The target is a transglycosylase SLT domain-containing protein from Gammaproteobacteria, and the sequence used here may be a single domain of it.

Target sequence: MKKLLLTIALISTNASAFCFEEAGRVFDVNPKLLKAIAFTESSMNPSAFNDKNRNGTADYGLMQINSTWFERLEAKGISRDVVINDPCTNVFVGAWILAQNFETSGETWLSVGAYNAGYSNRTEKARQKYIGIVQTNLARLNE

The binder is a nanobody (VHH), numbered sequentially along its chain rather than by an antibody scheme.

Starting nanobody: DVQLQASGGGSVQAGGSLRLSCVASQNVESFIAVGWYRQVPGSQRERVALIVYDFPFYAGSVEGRFTISRDNAKNSIYLQMNNLKPEDSAVYYCRAIRSKEYWGQGTQVTVSS

The site on the target is mostly helical. It combines hydrophobic residues (Val26, Phe27, Phe92, Trp96) with charged ones (Glu22, Arg25, Lys76, Glu103), while loops contribute Asp28, Gly77 and Ile78. Every structure and outcome here comes from computation, with nothing measured in a lab. All mutations are in the nanobody, and each design is built on and compared with the best design so far.

## Design 1: Y53T

Tyr53 in CDR2 rests against the target's Phe92. Replacing it with threonine is predicted to be damaging. The complex can no longer be modelled reliably, so the new contacts are unknown, but a short side chain probably cannot replace the contact between aromatic rings.

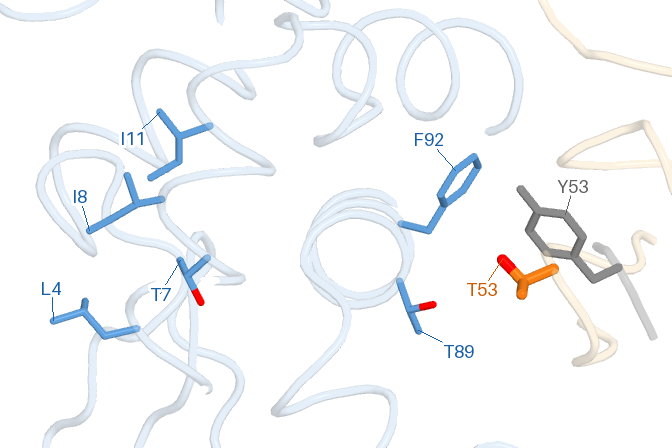
Y53T near the target's Thr89 and Phe92, with the old side chain in gray, the new one in orange and target residues in blue. In every panel, a dashed line is a polar contact in that particular model; some don't hold up in repeat predictions, and the text doesn't count them.

## Design 2: V52I/F57A/R95Y

In CDR2, Val52 touches the target's Phe27 and Phe92, and Phe57 lies against Phe27, Lys76, Ile78 and Trp96. Arg95 in CDR3 forms a salt bridge with the target's Asp28 and a hydrogen bond to the Arg25 backbone. The prediction is that the combination is damaging, and no dependable binding mode emerges. Losing either the ring or the charge could be responsible, but the mutations cannot be judged separately.

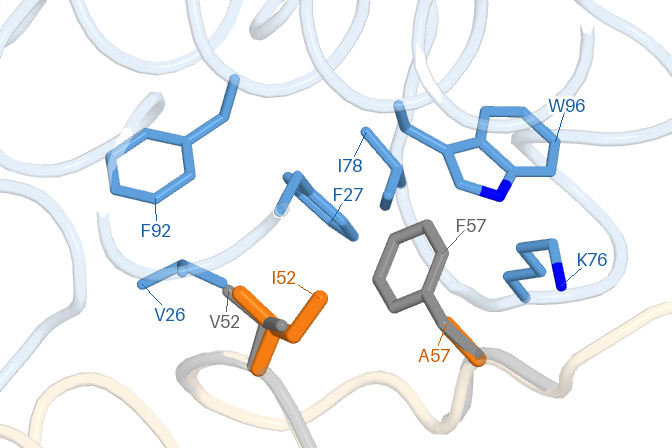
V52I and F57A, laid onto the earlier pose, with the target's Phe27, Lys76, Phe92 and Trp96.

## Design 3: S99D

Ser99 in CDR3 only grazes the target's Arg25. Aspartate here is predicted to be strongly advantageous, and this becomes the best design so far. Asp99 also just brushes Arg25, while the nanobody's Arg95 gains a hydrogen bond to the target's Val26 backbone. A negative charge near Arg25 may help, although the direct contacts do little to explain so large an effect.

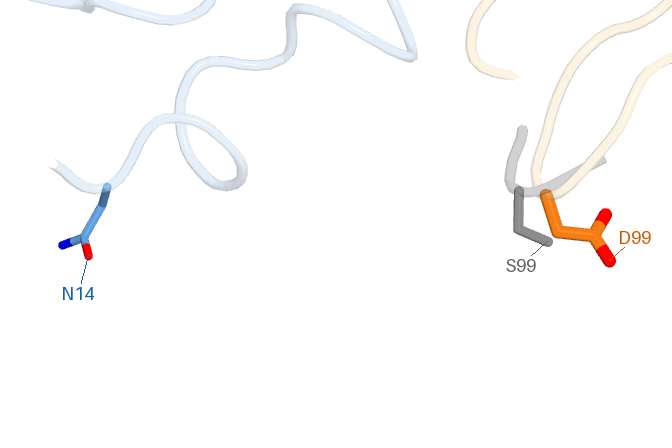
S99D, with the target's Asn14.

## Design 4: F55P/F57L/A59I

All these positions are in CDR2. Phe55 covers the target's Gly77 and Ile78, Phe57 meets Phe27, Lys76 and Trp96, and Ala59 makes glancing contact with Glu103. Together the mutations are predicted to be severely damaging, leaving the nanobody's placement uncertain. Aromatic surface is lost and proline restricts the backbone, and either could unsettle the loop.

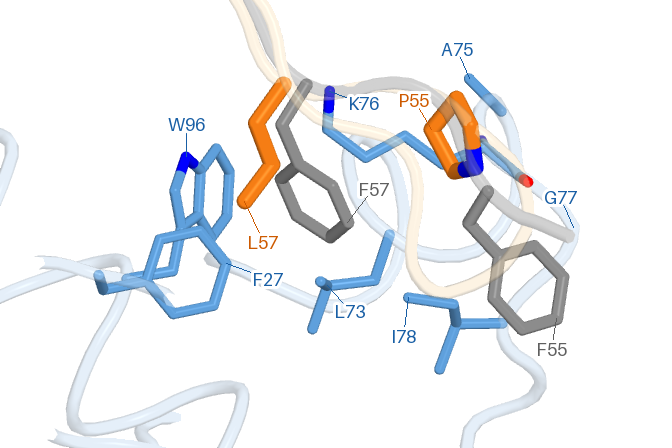
F55P and F57L, laid onto the earlier pose, with the target's Phe27, Lys76, Gly77, Ile78 and Trp96.

## Design 5: I32L

Ile32 in CDR1 contacts the target's Glu22 and Phe92. Although leucine is its isomer, the swap is predicted to be damaging. Leu32 keeps those partners and adds Val26, but the nanobody's Val52 loses touch with the target's Phe27. The different branching may disturb neighboring packing, so an added contact need not be a net gain.

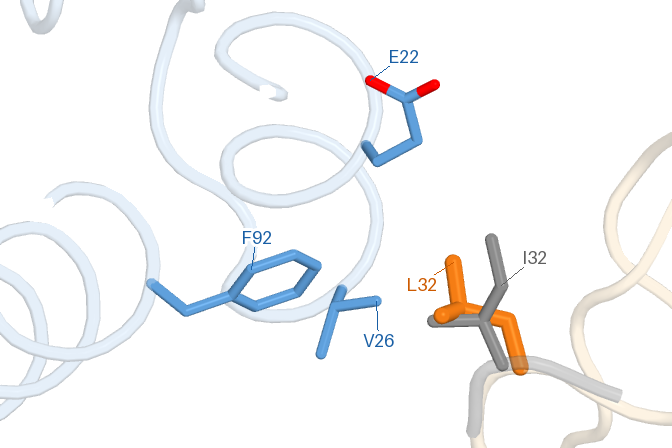
I32L beside the target's Glu22, Val26 and Phe92.

## Design 6: F57W/R95S/D99L

Phe57 sits against the target's Phe27, Lys76 and Trp96. Arg95 pairs with Asp28 and bonds to the backbone of Arg25 and Val26, while Asp99 lies at the edge of Arg25. This set is predicted to be highly damaging, and it yields no trustworthy complex. Serine cannot make the salt bridge, leucine removes a recently gained charge, and tryptophan may crowd its neighbors. Their separate effects are unknown.

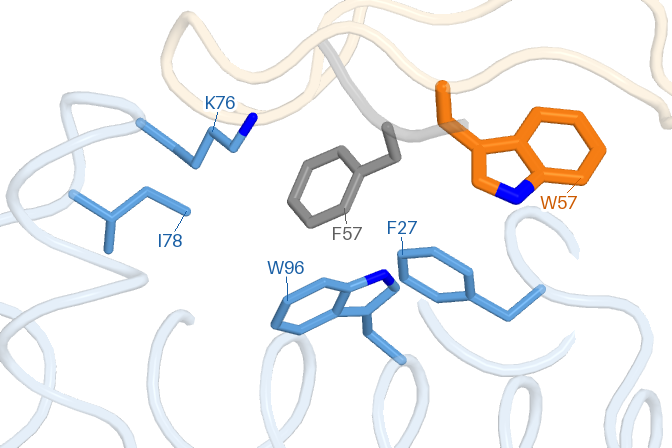
F57W among the target's Phe27, Lys76, Ile78 and Trp96.

## Design 7: F55W

Phe55 lies over the target's loop residues Gly77 and Ile78. Enlarging it to tryptophan is predicted to be highly advantageous, and the mutation is carried forward. Trp55 keeps those contacts and extends to the target's Thr89. Glycine has no side chain, so the surface there probably has room for the broader indole ring.

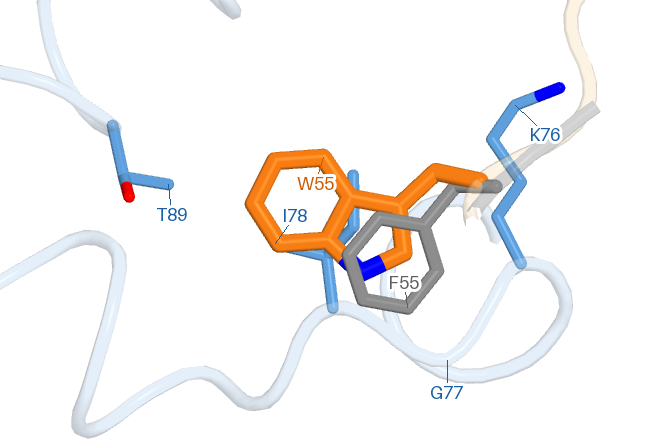
F55W with the target's Lys76, Gly77, Ile78 and Thr89.

## Design 8: Y53L

Tyr53, still paired with the target's Phe92, now becomes leucine. The predicted effect is severely damaging. Leu53 touches the target's Thr7 instead, and the nanobody's Phe57 gives up Lys76, which forms a salt bridge with framework Glu63. Since neither threonine nor leucine substitutes well, the position seems to need tyrosine's ring or reach, beyond simple hydrophobicity.

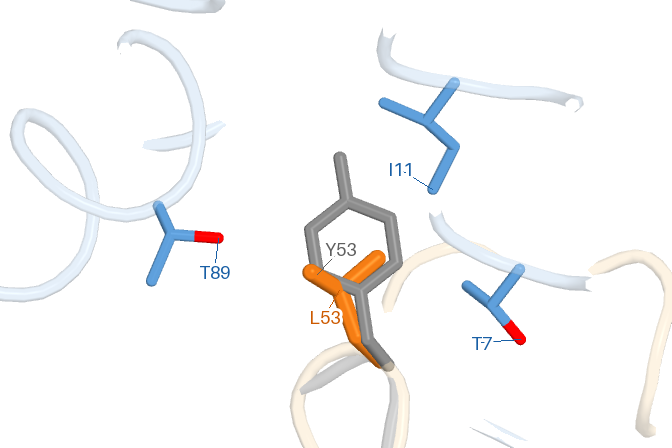
Y53L with the target's Thr7, Ile11 and Thr89, the old binder laid onto the new pose.

## Design 9: D99E

Asp99 has only marginal contact with the target's Arg25. Glutamate is predicted to be tolerated, with no real change, so aspartate stays. Glu99 makes the same faint contact, which suggests that charge matters more here than exact length.

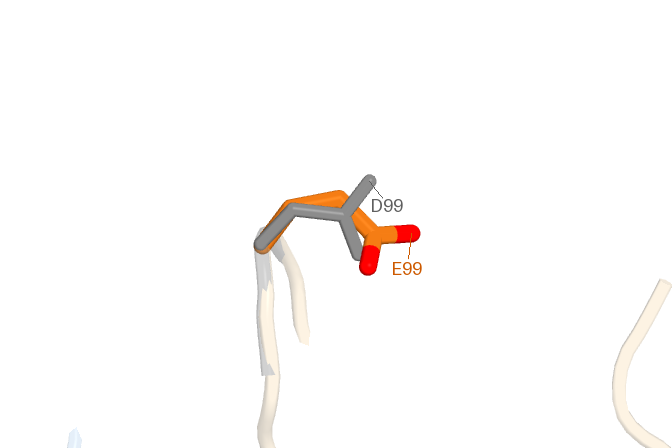
D99E, with no target residue close enough to be drawn.

## Design 10: V52L/I97V/E101K

Val52 touches the target's Val26, Phe27 and Phe92. In CDR3, Ile97 rests on Arg25 and Val26, and Glu101 has no stable partner on the target. The combination is predicted to be advantageous and becomes the best design so far.

Leu52 and Val97 keep their predecessors' partners, while Lys101 lies along the target's Arg25 and forms a salt bridge with Asp28. The nanobody's Trp55 gains a hydrogen bond to the Gly77 backbone, and the backbone of its Asp99 bonds to Arg25. Reversing the charge near Asp28 is a plausible contributor, but the gain belongs to the whole set.

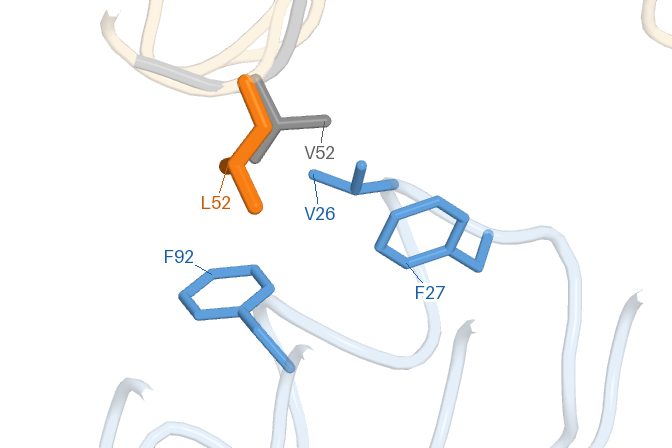
V52L against the target's Val26, Phe27 and Phe92.

## Design 11: K101H

Lys101 contacts the target's Arg25 and pairs with Asp28. Histidine in its place is predicted to be damaging. His101 still touches Arg25, but the salt bridge disappears. Histidine is shorter and mostly uncharged at neutral pH, so the position probably benefits from a positive charge that reaches Asp28.

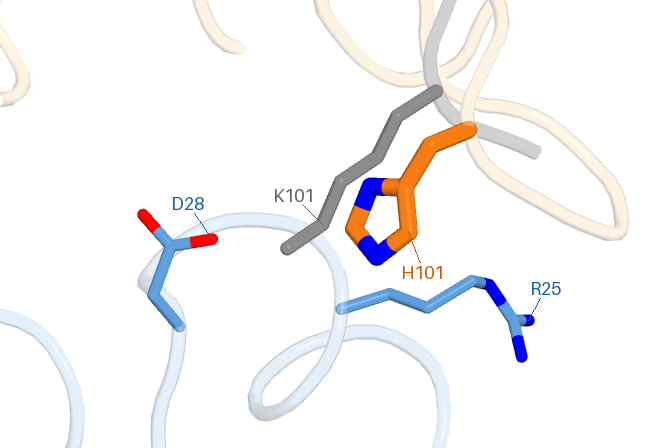
K101H with the target's Arg25 and Asp28.

## Design 12: R95K

Arg95 bonds to the backbone of the target's Arg25 and Val26 and pairs with Asp28. The change to lysine is predicted to be neutral, and arginine is retained. Lys95 reproduces all these interactions, so either long, positive side chain appears to serve.

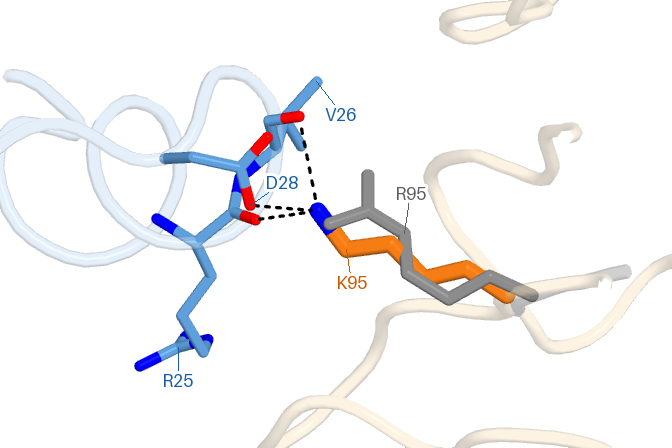
R95K with the target's Arg25, Val26 and Asp28.

## Design 13: D54S

Asp54 in CDR2 hardly reaches the target's Lys76. Serine is predicted to be tolerated but brings no gain, and it is not adopted. Ser54 is equally peripheral, so the acid probably contributes little. A nearby opposite charge does not guarantee a useful interaction.

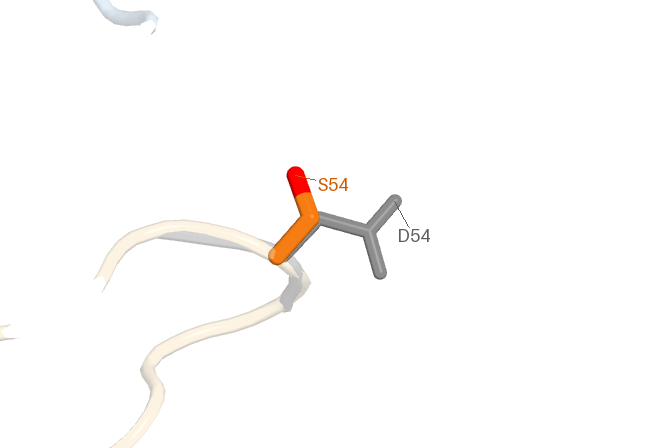
D54S, with no target residue near enough to appear.

## Design 14: L50F/W55V/K101R

Leu50 in CDR2 touches the target's Val26 and Phe27. Trp55 spans Gly77, Ile78 and Thr89, and Lys101 engages Arg25 and Asp28. Changing them together is predicted to be very damaging.

Phe50 keeps the same partners, and Arg101 preserves the salt bridge while adding hydrogen bonds to the target's Gly24 and Arg25 backbone. Val55, however, reaches only Lys76 and Ile78. The nanobody's Tyr53, Pro56 and Phe57 also lose their packing against Phe92, Lys76 and Phe27, respectively. CDR2 appears to loosen, whether from the missing indole, the bulkier Phe50 or both.

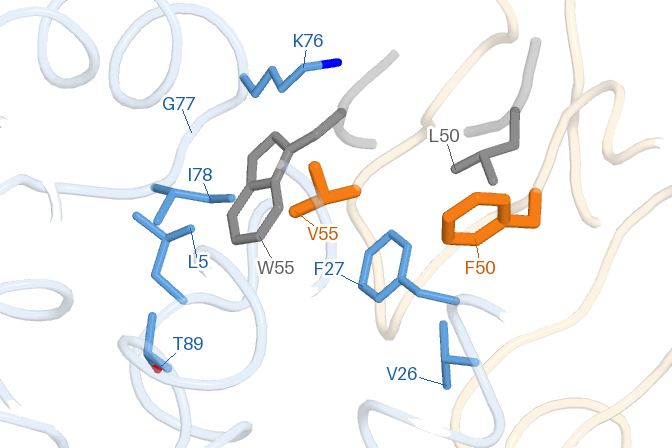
L50F and W55V with the target's Val26, Phe27, Lys76, Gly77, Ile78 and Thr89.

## Design 15: I32K

In the best design so far, Ile32 touches the target's Glu22 and Val26. Lysine is predicted to be tolerated, leaving matters about the same, so isoleucine remains. Lys32 contacts only Glu22, without a salt bridge. Hydrophobicity thus seems dispensable here, and a flexible lysine may avoid the disturbance seen with leucine, though that was tried in an earlier background.

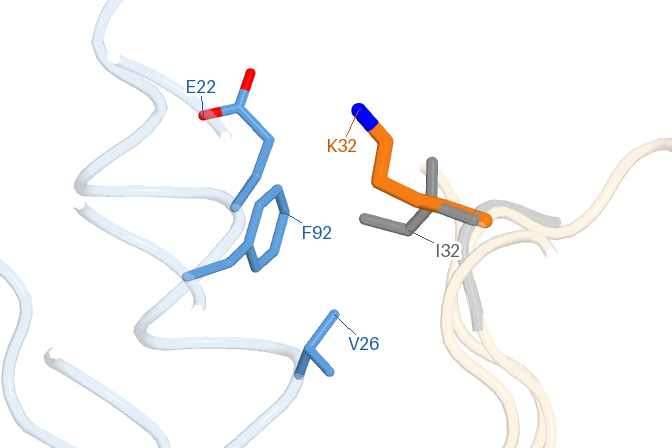
I32K near the target's Glu22, Val26 and Phe92.

## Design 16: A33L

Ala33 in CDR1 sits against the target's Val26. For leucine, the prediction is a strongly damaging effect. The nanobody adopts a different pose, with Leu33 against the target's Glu22, Cys88 and Phe92. The original arrangement probably leaves room for little more than a methyl group.

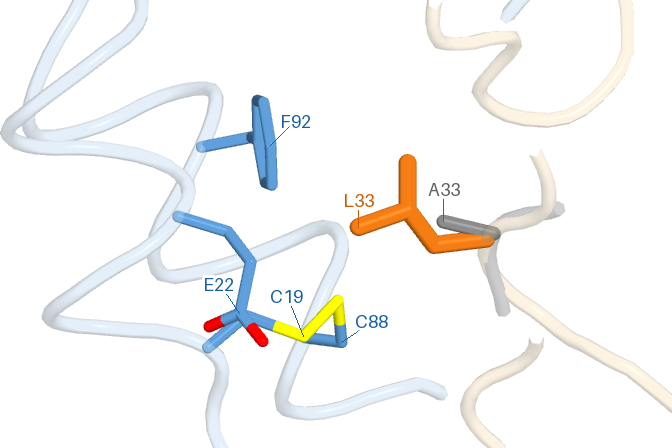
A33L with the target's Cys19, Glu22, Cys88 and Phe92, the old binder laid onto the new pose.

## What the predictions favor

The best design overall is Design 10, which carries V52L/F55W/I97V/S99D/E101K. Its interface is modelled with confidence and is predicted to be far better than the starting one.

Final nanobody: DVQLQASGGGSVQAGGSLRLSCVASQNVESFIAVGWYRQVPGSQRERVALILYDWPFYAGSVEGRFTISRDNAKNSIYLQMNNLKPEDSAVYYCRAVRDKKYWGQGTQVTVSS

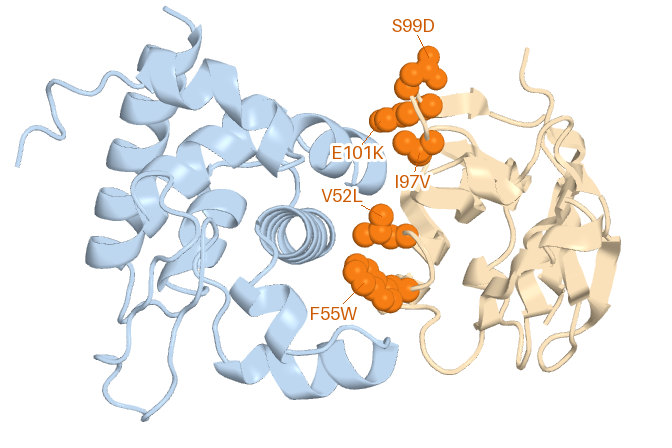
The final complex, with the target in pale blue, the nanobody in pale orange and side chains that differ from the start as orange spheres.

The predictions favor a hydrophobic CDR2 over the target's Val26, Phe27, Phe92 and Trp96. The nanobody's Leu50 and Leu52 supply aliphatic packing, Tyr53 sets a ring against Phe92, and Trp55 covers Gly77, Ile78 and Thr89. Phe57 also looks worth keeping, although it is never mutated alone.

Around the target's Asp28, the predictions favor long, positive side chains: arginine or lysine at nanobody position 95 and lysine at 101, alongside the untested framework residues Tyr37 and Arg47. Position 99 does best with an acid, while position 54 accepts serine and position 32 accepts lysine.

The changes to avoid, by these predictions, are added bulk at nanobody position 33, leucine at 32, smaller nonaromatic residues at 53, histidine at 101, and combinations that strip CDR2 of its rings or position 95 of its charge.